Interviewer: What are the two sequences?

Designer: The target, a phage tail assembly protein from Thalassospira, or possibly one domain of it: MKTSDDFNPEDIDLEGWVEPSDFGRKVQTLEYPLTVTVEDSSGKRTEEITHIEYRRPVGRDLDRLEKIEGTSKVFSATREFVHPLIFGDDRISLVKLGDLDAADSLRSMAIAFSFFPKPSRKTSAQ

The starting minibinder, of 83 residues: SNEESERIRKIENLAYFMQLAPIVFEAVLKGEPEEKIIKILEEMREVVKEAPELKKLFKKVLEELKVQDPDLSDVPDAFMKEI

The predicted pose of the binder on its target:
């Protein structure tokens, strides 16, 4: 049994629902595919998104991260942090990101924050 | 500078807290053992000790856990008393 001094977030396996990708990006396999409507000059069709890829955060993303601390709407602010990290798929609007299944949404958030290093911490044992 | 160091400290602690929060919510959603949920909450508490500005956010997490799983019993309440 681990104690709090032995806790290591790297031991929190993201359980195989995320895979590494090029340039340090991460790909989430959705448990429940996200349905989107696509429209072009030929008409409308329904498509399913089964994977979401996330780029690593850059410095400007930190501005949105800081909003989370002070907000009364934590999940909404968190989606605003996550949404710009979505790589290569403009079918996923911020509103559509809110349509993810609850489990997939929580995994999306955990993946987005997994790019950050664990903070240094003083041991409080004494 | 001290200002830049303090901003970086706050960002790192917030990001780590926000990595843990979805994990504890998913553990509850999936019906994982109560001792796993407690261990994650203990780590979140340690983050709040180092970053007191997150105290309010931790209270919100604890309140939302009670909404998500009322049968979780007194676990969030016990952590709430310690804040």
């Amino acid at each position: 049994m681990k104690t709090s001094d032995d806790f290591n977030p790297e031991d929190i396996d993201l359980e195989g629902w995320v895979e590494p990708s090029d340039f340090g990006r991460k790909v989430q396999t959705l448990e429940y595919p996200l349905t989107v409507t696509v429209e072009d000059s030929s008409g409308k069709r329904t498509e399913e998104i089964t994977h979401i890829e996330y780029r690593r955060p850059v410095g400007r993303d930190l501005d949105r991260l800081e909003k989370i601390e002070g907000t009364s709407k934590v999940f909404s602010a968190t989606r605003e942090f996550v949404h710009p990290l979505i790589f290569g798929d403009d079918r996923i609007s911020l509103v559509k990101l809110g349509d993810l299944d609850a489990a997939d949404s929580l995994r999306s958030m955990a993946i987005a924050f997994s790019f950050f290093p664990k903070p240094s911490r003083k041991t409080s044992a004494q | 500078s001290n200002e830049e160091s303090e901003r970086i400290r706050k960002i790192e602690n917030l990001a780590y807290f926000m990595q843990l929060a979805p994990i504890v919510f998913e553990a509850v959603l999936k019906g994982e053992p109560e001792e796993k949920i407690i261990k994650i909450l203990e780590e979140m508490r340690e983050v709040v000790k180092e970053a007191p500005e997150l105290k309010k956010l931790f209270k919100k997490v604890l309140e939302e856990l009670k909404v998500q799983d009322p049968d979780l019993s007194d676990v969030p309440d016990a952590f709430m008393k310690e804040i």

Interviewer: Where do they meet?

Designer: The binder's first helix lies along a largely nonpolar target surface that includes Leu62, Leu65, Leu106, Met109, Phe113 and Phe116, bordered by charged residues. Its second and third helices mainly reach neighbouring target loops. Every structure and binding effect here is computed, not measured. Each step changes the binder and is compared with the incumbent, the best design so far.

Interviewer: What comes of Asn13 to Phe with Leu29 to Val?

Designer: The pair ranks lower. Phe13 rests against the target's Pro119, as Asn did, but the shorter Val29 no longer reaches the target's Ala102 and Ala103. That lost nonpolar contact is the likelier cost.

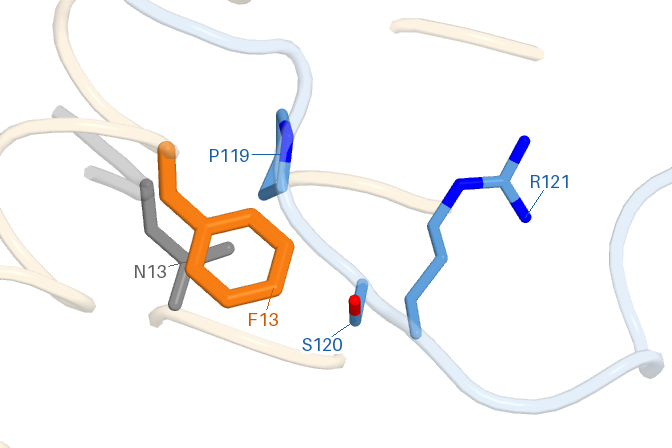
Asn13 to Phe near Pro119, Ser120 and Arg121, with the old side chain gray, the new one orange and target residues blue. Dashes in these pictures mark polar contacts in a single prediction; a bond that most other predictions lack is treated as absent in the text.

Interviewer: And Arg7 to Met with Glu50 to Ser?

Designer: The modelled interface deteriorates. Arg7 forms salt bridges with the target's Asp63 and Glu66, whereas uncharged Met only grazes Glu66. Ser50 also gives up the contact with the target's Arg121, so either change could be responsible.

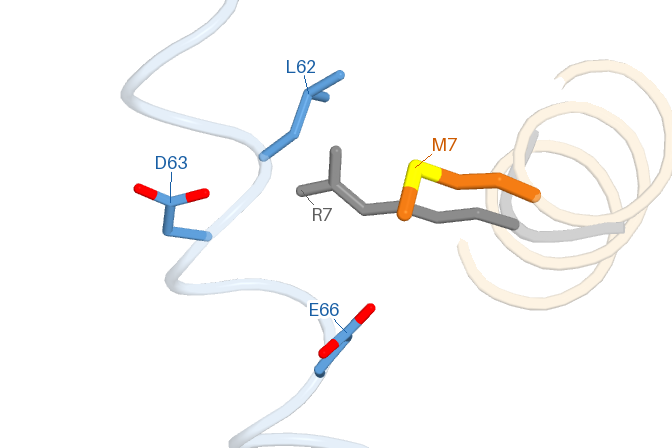
Arg7 to Met beside the target's Leu62, Asp63 and Glu66.

Interviewer: Suppose it is Arg7 to Tyr, with Glu53 to Ser?

Designer: That ranks about level, so the starting design stays. Tyr7 hydrogen-bonds to the target's Glu66, and Ser53 to its Glu69. A hydrogen bond may be an adequate substitute for arginine's salt bridges.

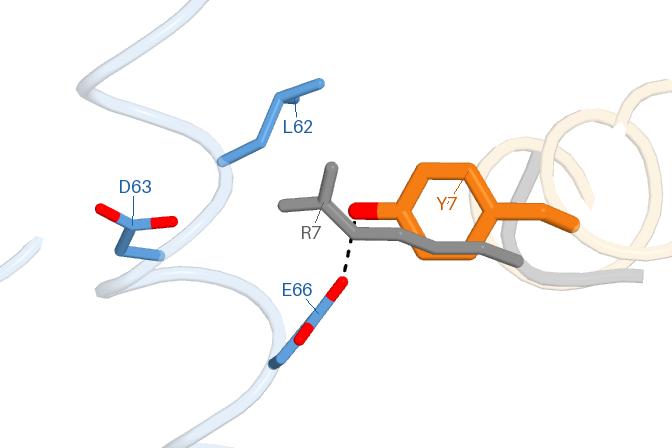
Arg7 to Tyr with the target's Leu62, Asp63 and Glu66.

Interviewer: How about Glu12 to Leu, Asn13 to Phe and Met18 to Leu?

Designer: This design outperforms the incumbent in silico, and all three changes carry forward. Glu12 only skims the target's Pro117 and Pro119, while Leu12 settles against both and Phe116, a nonpolar patch better suited to leucine. Phe13 stays on the target's Pro119, and Leu18 on its Ile68 and Phe113. Leu12 is a plausible contributor, but it is not isolated.

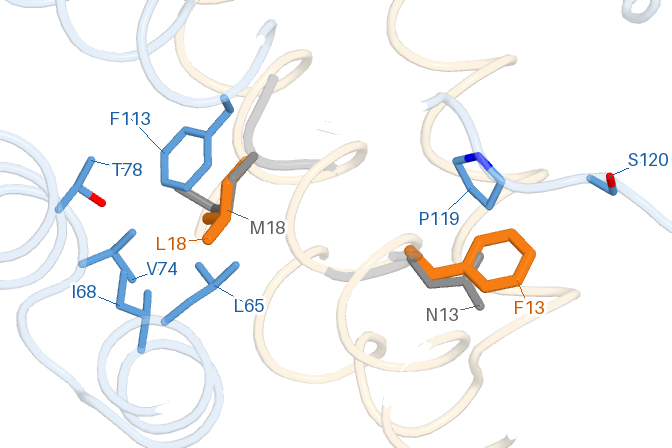
Met18 to Leu and Asn13 to Phe, with target residues including Ile68, Phe113 and Pro119.

Interviewer: What about Leu12 to Tyr, Leu14 to Gly and Lys60 to Tyr?

Designer: They rank far lower. Gly14 loses leucine's contact with the target's Leu65, and glycine tends to destabilize helices. Tyr12 keeps the target's Phe116 and Pro117 but loses Pro119. In the third helix, Tyr60 exchanges a hydrogen bond to the target's Thr71 backbone for contact with Val74 and Phe75. I suspect the glycine most.

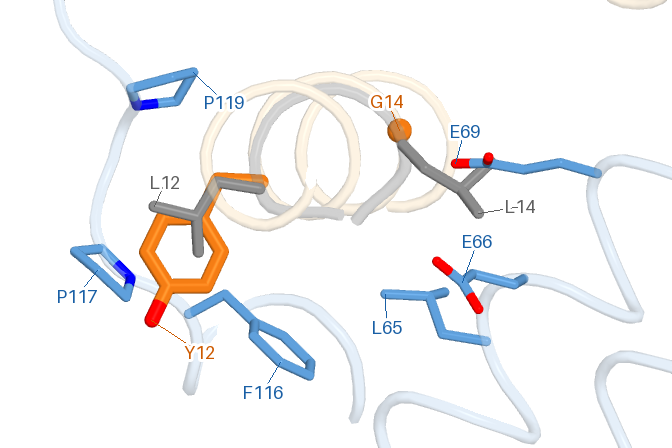
Leu12 to Tyr and Leu14 to Gly, with target residues including Leu65, Glu69, Phe116 and Pro117.

Interviewer: And Leu14 to Lys with Glu53 to Phe?

Designer: The modelled interface improves, and both are kept. Lysine's carbon chain lies against the target's Leu65 and Ile68, while its amino group hydrogen-bonds to the backbone of Leu65, Glu66 and Ile68, where a helix ends. Phe53 finds no lasting partner, but it removes a negative charge near the target's Glu69. Either effect could help.

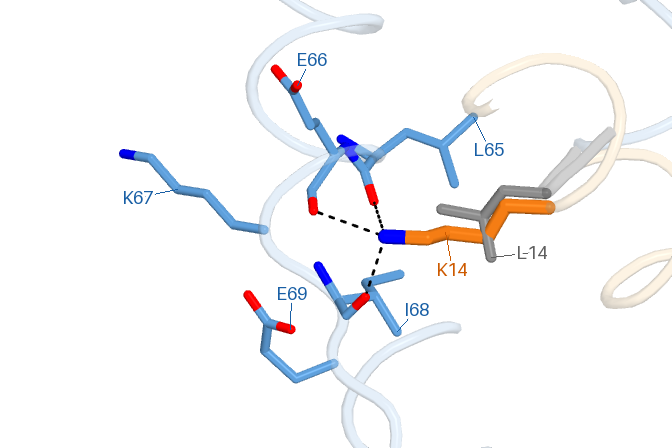
Leu14 to Lys beside the target's Leu65 through Glu69.

Interviewer: What happens with Pro22 to Ser and Phe25 to Ala?

Designer: The result ranks higher and becomes the incumbent. Ser22 keeps the target's Met109 and Ala110 but lets go of Phe75 and Leu106, which Ala25 still touches, as Phe25 did. The contacts alone don't explain the gain. Removing a mid-helix proline and a bulky ring may let the helix sit more comfortably.

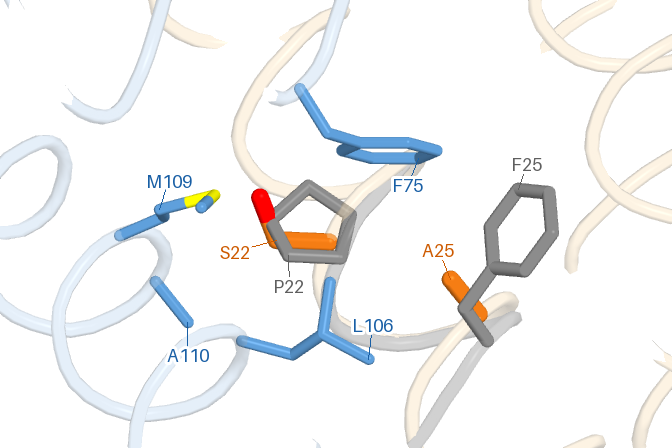
Pro22 to Ser and Phe25 to Ala against the target's Phe75, Leu106, Met109 and Ala110.

Interviewer: Then Leu12 to Tyr, Ser22 to Ala and Lys36 to Arg?

Designer: In silico it is about a tie, and the incumbent stays. Tyr12 and Ala22 keep their predecessors' target partners, suggesting that serine's hydroxyl is dispensable. In the second helix, Arg36 trades contact with the target's Phe7 for a hydrogen bond to its Asp6 backbone.

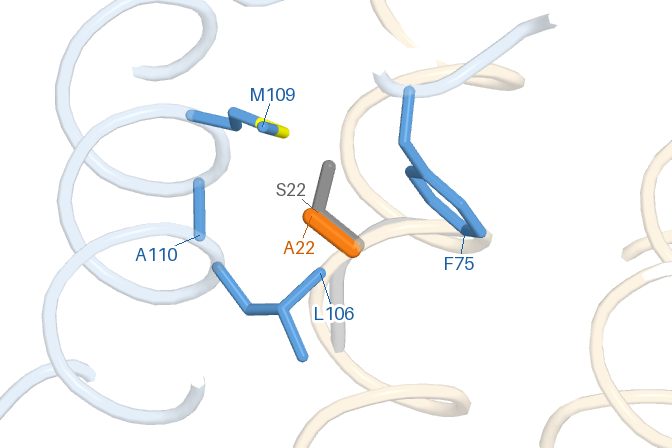
Ser22 to Ala near the target's Phe75, Leu106, Met109 and Ala110.

Interviewer: What of Ser22 to Phe with Lys30 to Trp?

Designer: The modelled interface deteriorates sharply. Phe22 adds the target's Phe75, Thr78, Leu106 and Phe113 to its contacts, yet the binder's Ala15 and Ala21 lose contacts and Gln19 loses a hydrogen bond. The ring may wedge the helix away. Trp30 also swaps a salt bridge with the target's Glu31 for contact with Ala103, so the cost may be shared.

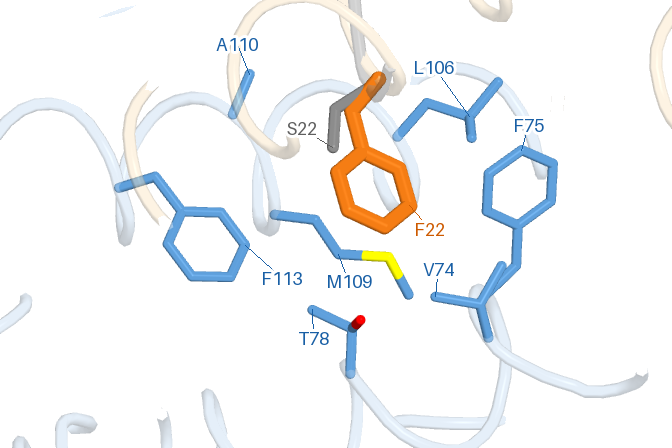
Ser22 to Phe among target residues including Phe75, Thr78, Met109 and Phe113.

Interviewer: How do Arg7 to His, Lys14 to Ile and Lys60 to Leu fare?

Designer: They rank about the same and are not adopted. His7 hydrogen-bonds to the target's Glu66 in place of the salt bridges. Ile14 keeps the target's Leu65 but loses the backbone bonds, and Leu60 moves from the target's Gly70 and Val74 to Ser72. A new salt bridge from the binder's Lys10 to the target's Glu69 may compensate.

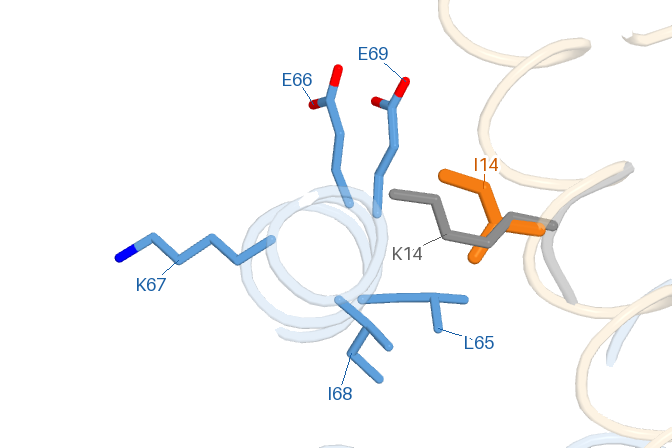
Lys14 to Ile beside the target's Leu65 through Glu69.

Interviewer: And Tyr16 to Phe with Glu26 to Arg?

Designer: That underperforms badly in silico. Glu26 forms a salt bridge with the target's Arg107, whereas Arg26 sets a like charge beside it and loses contact with Trp17. Phe16 still meets the target's Lys118 and Pro119 but lacks the hydroxyl that bonds to the Pro9 backbone. Both changes plausibly hurt.

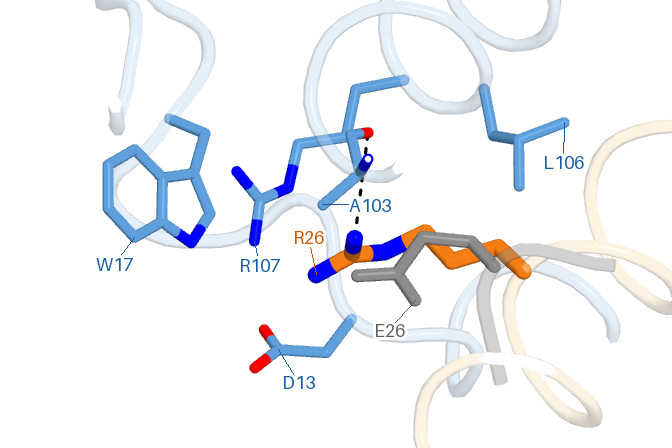
Glu26 to Arg near target residues including Trp17, Leu106 and Arg107.

Interviewer: What does Arg7 to Val with Ala15 to Val do?

Designer: It ranks much lower. Val7 loses the target's Asp63 and Glu66 altogether. Val15 adds the target's Leu65 to alanine's partners, Phe113 and Phe116, but the binder's Ile11 loses its contacts with Leu65 and Glu66. The branched side chain may crowd a tight spot.

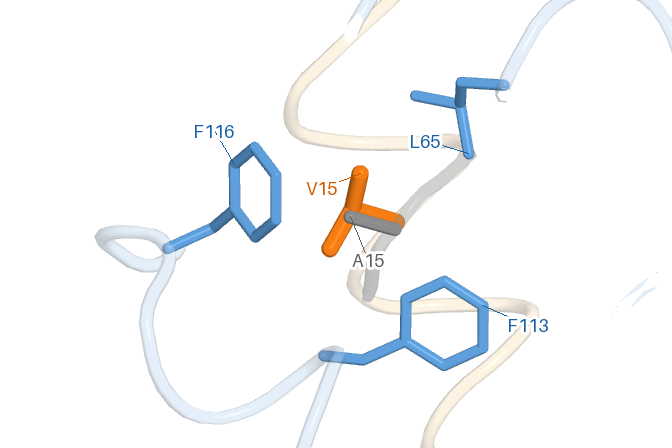
Ala15 to Val against the target's Leu65, Phe113 and Phe116.

Interviewer: In the second helix, what about Ile40 to Arg and Glu43 to Tyr?

Designer: The design underperforms in silico. Ile40 leans on the target's Phe7, while Arg40 merely brushes Asp11. Tyr43 keeps the target's Pro9 but cannot form glutamate's salt bridge with Arg121. Either loss could account for it.

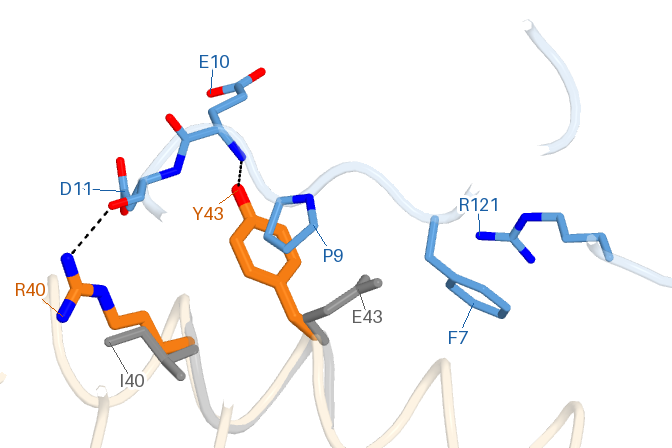
Glu43 to Tyr and Ile40 to Arg near target residues including Phe7, Pro9, Asp11 and Arg121.

Interviewer: And Arg9 to Gln with Glu26 to Gln?

Designer: The modelled interface holds about steady, so the incumbent remains. Gln9 removes a like charge near the target's Lys122 and hydrogen-bonds to the Ser120 backbone. Gln26 loses the salt bridge but still lies against the target's Trp17, Leu106 and Arg107. The effects may cancel, or that bridge may matter little.

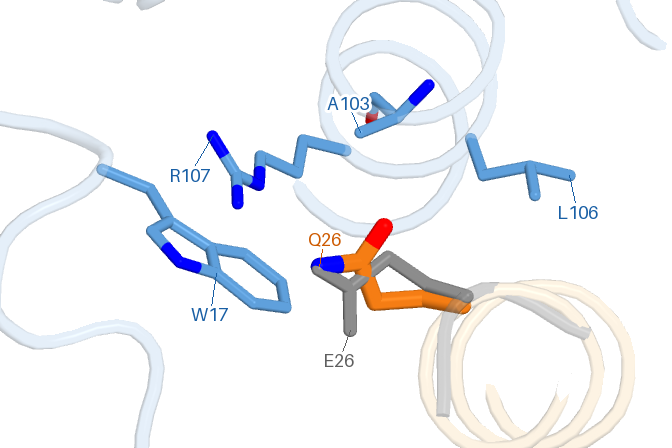
Glu26 to Gln with the target's Trp17, Ala103, Leu106 and Arg107.

Interviewer: How does Leu12 to Tyr with Lys56 to Arg compare?

Designer: It ranks roughly level and is not kept. Tyr12 holds the target's Phe116 and Pro117 without Pro119, and Arg56 touches the target's Gly70 as lysine does. Tyr12 again seems tolerated, which points to Gly14 or Tyr60 for the earlier large drop.

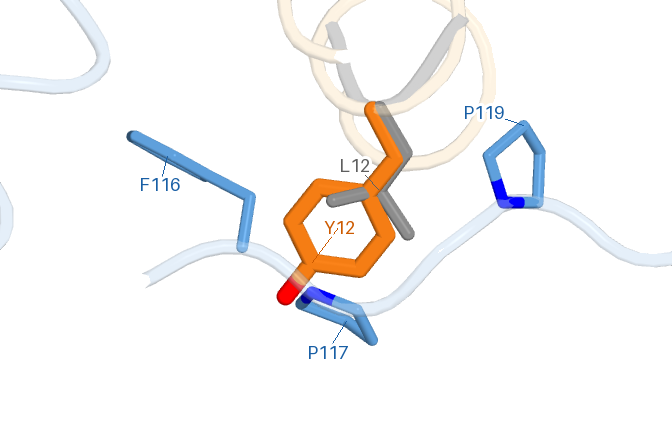
Leu12 to Tyr beside the target's Phe116, Pro117 and Pro119.

Interviewer: What about Ile8 to Val with Leu18 to Pro?

Designer: The modelled interface deteriorates severely. Val8 loses only a faint contact with the target's Leu62. Pro18 keeps the target's Phe113 but loses Ile68, the binder shifts position, and its Arg7 loses the salt bridge to the target's Asp63. Proline probably distorts the main binding helix.

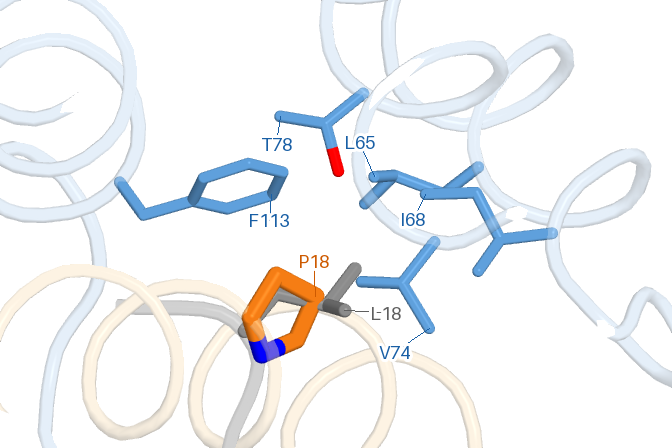
Leu18 to Pro among target residues including Leu65, Ile68 and Phe113.

Interviewer: Which design comes out best overall?

Designer: The one carrying Leu12, Phe13, Lys14, Leu18, Ser22, Ala25 and Phe53. It ranks far higher than the start, and its interface is predicted with confidence: SNEESERIRKILFKAYFLQLASIVAEAVLKGEPEEKIIKILEEMREVVKEAPFLKKLFKKVLEELKVQDPDLSDVPDAFMKEI

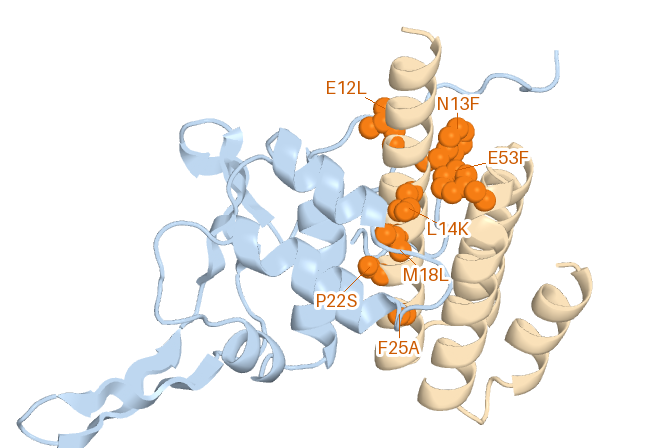
The whole final complex, with the target pale blue, the binder pale orange and side chains that differ from the start as orange spheres.

Interviewer: So what does this target want from a binder?

Designer: The predictions favor an unbroken first helix with nonpolar side chains at binder positions 11, 18 and 29, leucine or tyrosine at 12, and small residues at 15, 22 and 25. Position 14 suits a side chain that reaches the target's Leu65, with lysine adding backbone bonds.

Around that core, they favor a residue at 7 that can bond to the target's Glu66, tyrosine at 16, and glutamate or glutamine at 26, facing the target's Arg107. The binder's Ile40 and Glu43 appear worth keeping for the target's Phe7 and Arg121.

They disfavor glycine at 14, proline at 18, added bulk at 15 or 22, a nonpolar residue at 7 and positive charge at 26. Because the changes come in groups, each of these preferences is an inference.